# Fitting a minibinder to the helix and strands of a capsid protein

This site on a capsid protein posed a mixed chemical problem. A long helix presented hydrophobic side chains among amides and charges, while neighbouring strands and loops offered exposed backbone. A binder had to cover the greasy surface without leaving buried polar groups unpaired.

Target sequence, possibly one domain of the protein: MKDVGIVHGSAEQAVPLVIGKDTVYVHTDIRPSTETDPLTGKPRSDFVYHEVQYDKDEYLQMMAQQAEENNDLVNTILGVSET

Starting minibinder, 72 residues: QSEYEYDSKEEVKKFYREASKIPEKLRKRVISVVKRFAGSSNKEIRKLLIKLLKKFASFADQFFDVEEQANQ

Co-folded model of the target and the binder:
């Protein structure tokens, strides 16, 4: 996992999840940029968001762990219900 | 810094297929437990069901993002 922090991207990139070649990009707090482009003096037309990067296998393992936590809760409910 | 090396459409679908194996049995189990114990008079079971529903909703949202990308 690599926490990149706040980055700029296009409208195409400003989505909650991007599946790259080797990397899964997770985006949160997506918003239009409010900054002025210092080169042109006009408002920037891109987006800003928080980006966290995962290896693909790391992301799948994280999903599997979350599913196992859900599964453990199901098992707990079933165990309590038998008493 | 916004330059991503996008995967091919075929590789994204492959990733989705691998990811979709993870929730396959879980969804059925969660629905079954909710149907069976909804309205239970047992306070502990009701509390655990709420916790399960919150965790499952969060997990399902994450999977939906993967599915949406695979269908683009």
């Amino acid at each position: 996992m690599k926490d990149v922090g706040i980055v700029h991207g296009s409208a195409e990139q400003a989505v909650p999840l991007v599946i790259g070649k080797d990397t899964v990009y997770v985006h949160t707090d997506i918003r239009p940029s409010t900054e002025t482009d210092p080169l042109t003096g006009k408002p920037r037309s891109d987006f800003v968001y928080h980006e966290v990067q995962y290896d693909k296998d790391e992301y799948l393992q994280m999903m599997a762990q979350q599913a196992e936590e859900n599964n453990d809760l199901v098992n707990t409910i079933l165990g309590v219900s038998e008493t | 810094q916004s330059e991503y090396e996008y995967d091919s459409k075929e590789e994204v679908k492959k990733f989705y297929r691998e990811a979709s194996k993870i929730p396959e049995k879980l969804r059925k189990r969660v629905i079954s437990v909710v149907k069976r114990f909804a309205g239970s008079s047992n306070k502990e079971i009701r509390k655990l069901l709420i916790k399960l529903l919150k965790k499952f909703a969060s997990f399902a949202d994450q999977f939906f993002d993967v599915e949406e990308q695979a269908n683009q």

The binder met the site with an N-terminal loop and two helices. Structures and effects on binding were all computed, not measured. Each candidate was made from, and compared with, the best design so far, called the incumbent.

## The patch between the target's strands and helix

Candidate 1, F15M with K55R, was predicted to weaken binding. In the binder's first helix, F15 had rested against target I19, V24, K56, Y59 and L60; methionine kept all but L60. In its second helix, arginine lost the salt bridge that K55 had made with target E69. Either loss could have mattered.

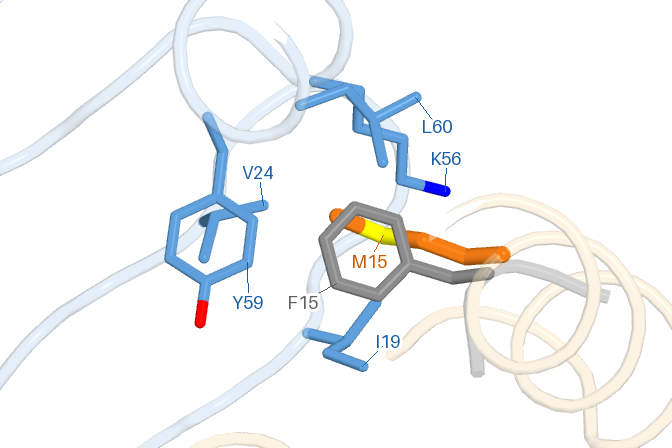
F15M beside target I19, V24, K56, Y59 and L60, with the old side chain gray, the new one orange and target residues blue. Dashes in these pictures mark polar contacts in a single prediction; some don't hold up in repeat predictions, and the text doesn't count them.

Candidate 2 combined Y6L, F15I and E44K, and predicted binding weakened sharply. Binder Y6, in the loop, had touched target V18, and binder E44, in the second helix, had touched target V80. No reliable placement emerged, so the new contacts were unknown.

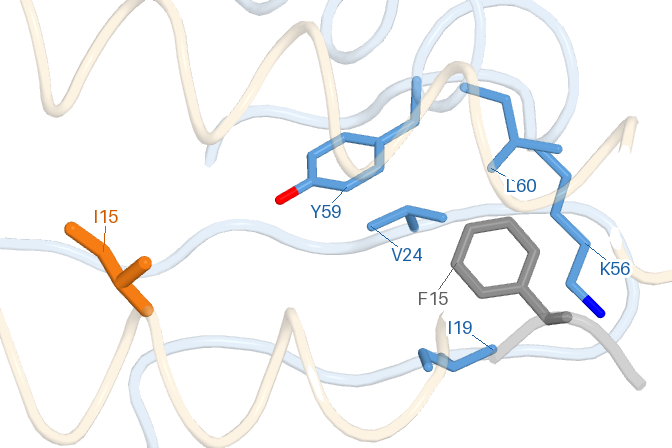
F15I laid onto the incumbent's pose, near target I19, Y59 and L60.

With F15S and L26M, candidate 3 was expected to bind far more weakly. Its position on the target was uncertain. Small, polar serine probably covered the hydrophobic patch poorly, although replacing first-helix L26, which had lain against target A67, N70 and N71, may also have contributed.

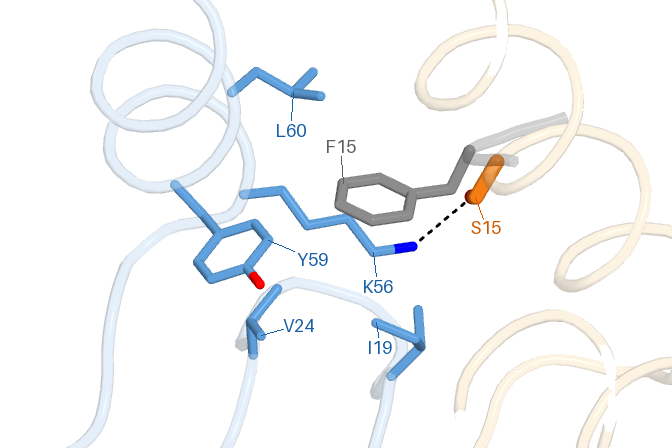
F15S among target I19, V24, Y59 and L60.

F15I and L26I greatly weakened predicted binding in candidate 4. Binder I15 reached only target I19 and K56, and binder I26 lost target A67. Isoleucine branches close to the backbone, so shape may have mattered beyond greasiness. Gains elsewhere, including a backbone hydrogen bond from binder D7 to target I19, did not compensate.

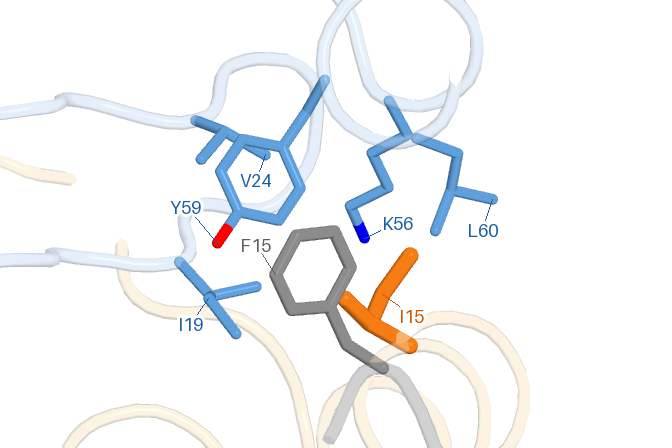
F15I with target I19, V24, K56, Y59 and L60.

## The binder's loop and the faces of its helices

Candidate 5 carried S2Q, L26Y and E44I and was predicted to weaken binding severely. Binder S2 had made a backbone hydrogen bond to target Q13, which a different side chain need not break. Crowding by tyrosine at binder position 26 was plausible, but there was no dependable structure to check.

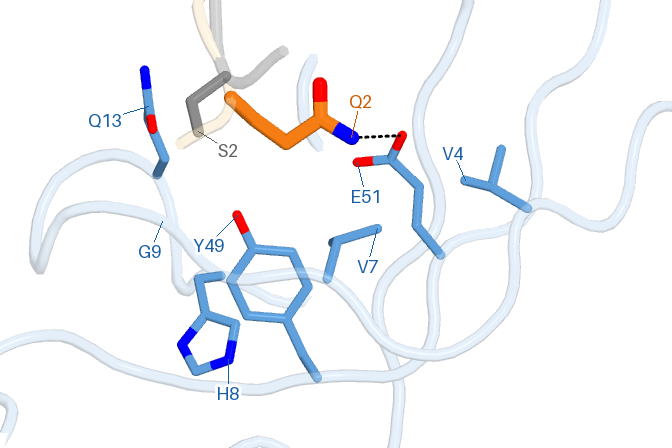
S2Q near target H8, Q13, Y49 and E51.

A large predicted weakening followed F15I, F56H and F59L in candidate 6. In the binder's second helix, F56 had made a backbone hydrogen bond to target N70, and F59 had covered target M63, Q66 and A67. Replacing three phenylalanines may have disturbed the interface or the fold; the complex remained unresolved.

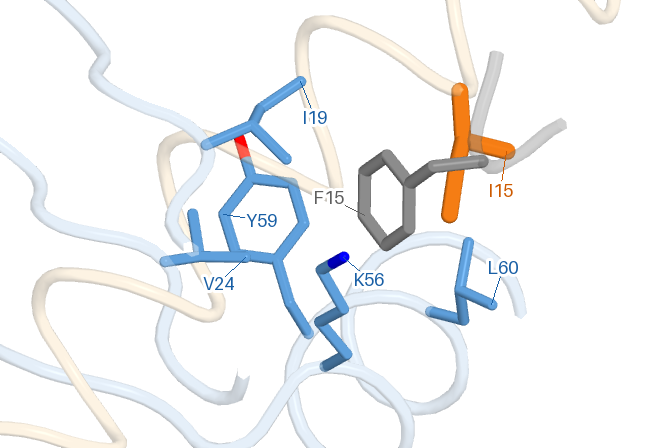
F15I superimposed on the incumbent's pose, beside target I19, V24 and Y59.

Candidate 7, D7A with F15L, also weakened computed binding greatly. Alanine could not keep the salt bridge from loop residue D7 to target K56, and leucine offered less surface than phenylalanine. Both explanations were inferences, since the binder could not be placed reliably.

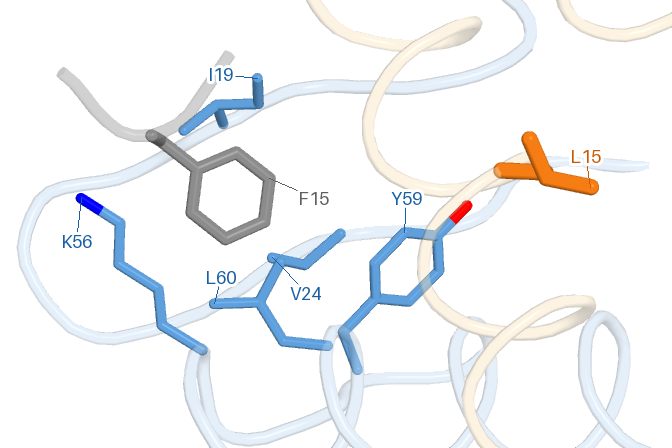
F15L laid onto the incumbent's pose, near target I19, K56 and L60.

In candidate 8, N42L, L49R and F59L were predicted to weaken binding substantially. Binder N42, between the helices, had only grazed target V80, whereas second-helix L49 had sat against target I77. A charge at that hydrophobic contact was a likely liability, though no trustworthy arrangement emerged.

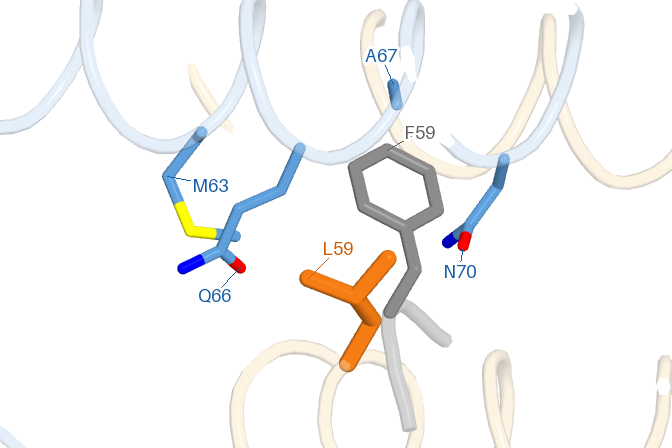
F59L facing target M63, Q66, A67 and N70.

## The middle of the target helix and the strand edge

Candidate 9 paired F59L with Q62N and was predicted to strengthen binding. Leucine kept the contacts with target M63, Q66 and A67. One turn along, the shorter amide of binder N62 preserved a hydrogen bond to target Q66, and binder S58 gained one to the same residue. Smaller side chains may have let the helices settle closer, although neither change was tested alone. Both were carried forward in the new incumbent.

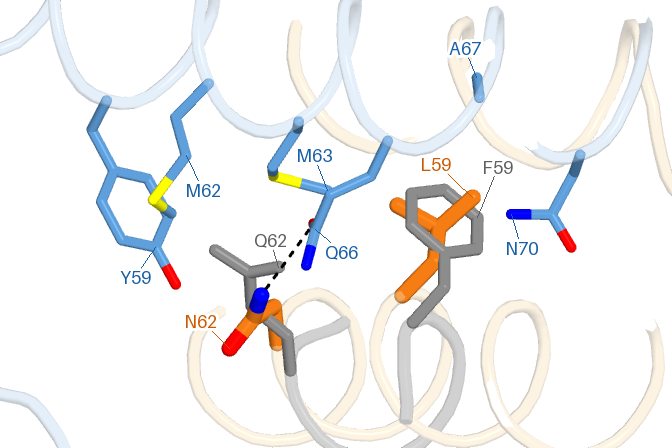
F59L and Q62N opposite target Y59, M63, Q66 and A67.

Y6L and K55R, in candidate 10, weakened modelled binding considerably. They replaced the ring against target V18 and the lysine paired with target E69. Arginine retains the charge but alters its geometry; without a credible complex, the two effects could not be traced.

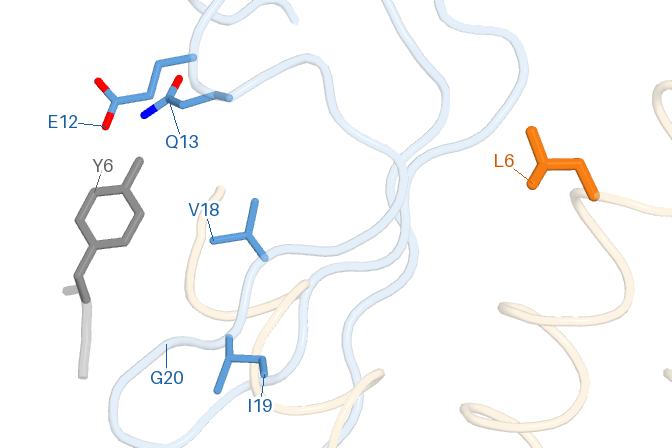
Y6L superimposed on the incumbent's pose, beside target V18, I19 and G20.

Candidate 11 joined Y6L to F63Y, and predicted binding weakened. Second-helix Y63 still met target M63, but binder L6 merely brushed target V18, and binder Q69 lost its hydrogen bond to the backbone of target I19. This suggested a looser hold on the strand.

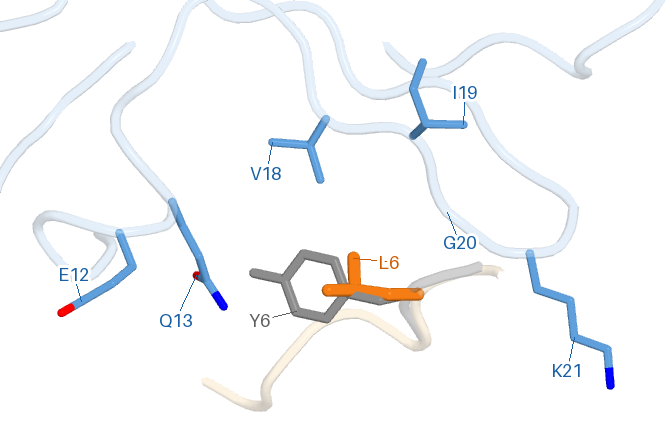
Y6L alongside target V18, I19, G20 and K21.

For candidate 12, I22V and L26F, the prediction was much weaker binding. First-helix I22 had contacted target L60, M63 and A64. Valine may have fallen short there while phenylalanine crowded the next turn, but the placement was too uncertain to tell.

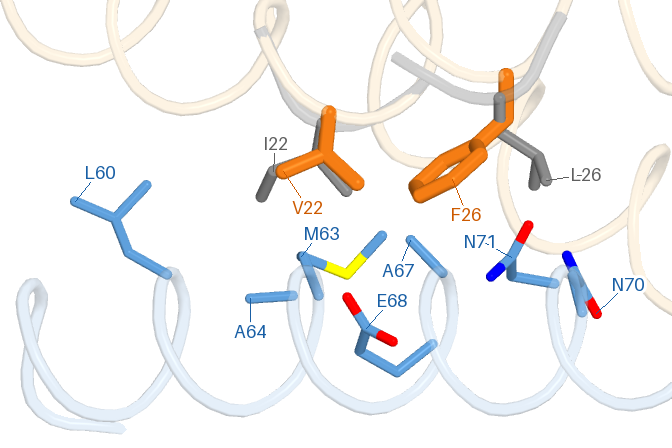
I22V and L26F along target L60, M63, A64, A67 and N71.

Candidate 13 introduced R29E and L59E and was predicted to weaken binding drastically. First-helix R29 had hydrogen-bonded to target N71 and N75, a donor role that glutamate cannot fill. The other glutamate put a charge where leucine had met target M63 and A67. Either could explain why no convincing complex was found.

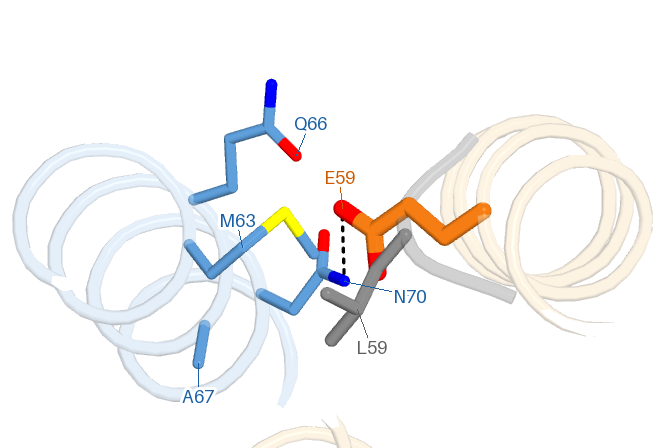
L59E facing target M63, Q66, A67 and N70.

## The target's turn, central patch and helix end

E5Q, R29S and Q69W weakened predicted binding by a wide margin in candidate 14. Loop residue Q5 kept a backbone hydrogen bond with target K21 but lost the salt bridge. Binder S29 no longer reached target N71 or N75, and second-helix W69 gave up glutamine's hold on target L17, V18 and I19. The hydrogen bonds to target Q66 vanished too, suggesting widespread loosening.

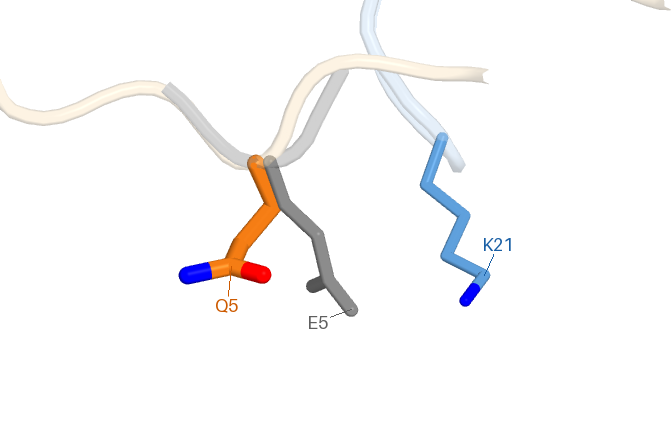
E5Q beside target K21.

Candidate 15, with F15L, F37L and F64A, was expected to bind more weakly. Binder L15 retained only target I19 and L60, while first-helix L37 kept target S81 but lost I77 and L78. Binder position 64 had no lasting target contact before or after. Reduced hydrophobic coverage was a reasonable explanation.

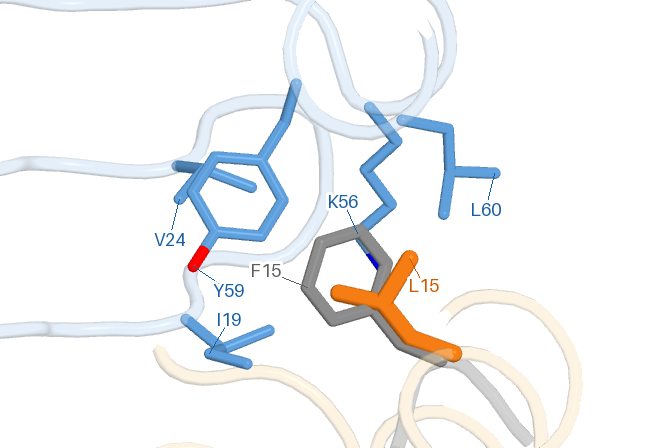
F15L among target I19, V24, K56, Y59 and L60.

Candidate 16 combined Q1N, E5D and F15M, and predicted binding strengthened. Binder residue 1 remained peripheral. Binder D5 lost the salt bridge to target K21 but kept the backbone pairing and added hydrogen bonds to that residue's backbone and to target Y25, despite the nearby like charge of target D22. Binder D7 gained a backbone bond with target I19. Unlike in candidate 1, M15 reached the whole patch, including target L60. A better-seated loop may explain the gain, but no change was isolated. All three were kept.

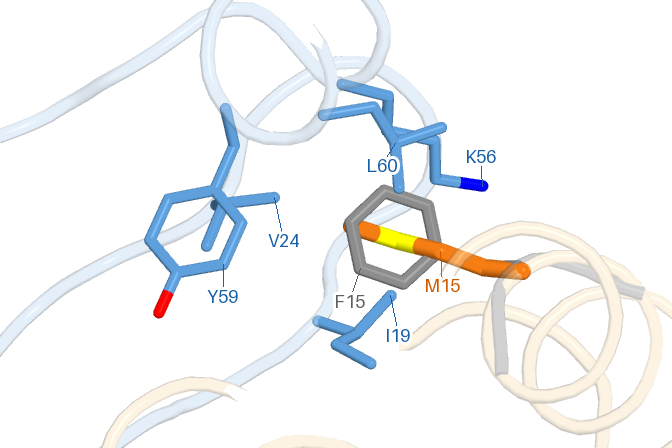
F15M with target I19, V24, K56, Y59 and L60.

## The whole interface

Candidate 16 was the best design overall. Carrying Q1N, E5D, F15M, F59L and Q62N, it was predicted to bind far more strongly than the start, in a confidently modelled complex.

Final sequence: NSEYDYDSKEEVKKMYREASKIPEKLRKRVISVVKRFAGSSNKEIRKLLIKLLKKFASLADNFFDVEEQANQ

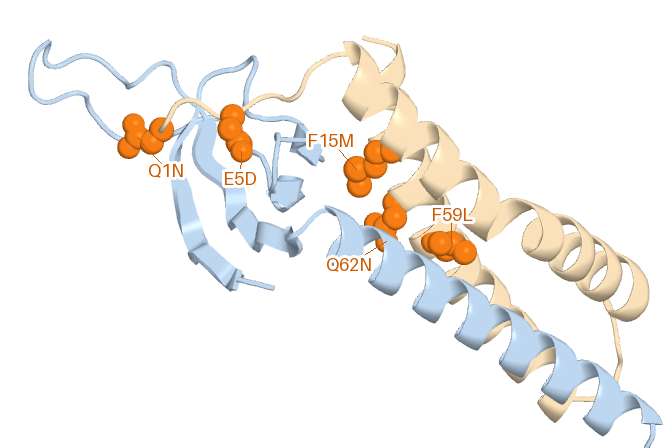
The final complex, with the target pale blue, the binder pale orange and the changed side chains as orange spheres.

The predictions favored a binder loop anchored by aromatics and hydrogen bonds: Y4 bonded to target H27, Y49 and E51, Y6 lay against target V18, and acidic D5 and D7 engaged target Y25 and K56, respectively. At binder position 15, they favored phenylalanine or, in the final context, methionine to span the patch. Along the target helix, they favored hydrophobic binder residues at 22, 26, 33, 37, 49, 52 and 59, interspersed with polar partners: R29 for target N71 and N75, K55 for target E69, and S58 and N62 for target Q66.

Because changes always came in groups, the cautions were tentative. The predictions disfavored binders with isoleucine, leucine or serine at 15, leucine at 6, charges at 49 or 59, or any of the tested replacements for L26, R29 and K55.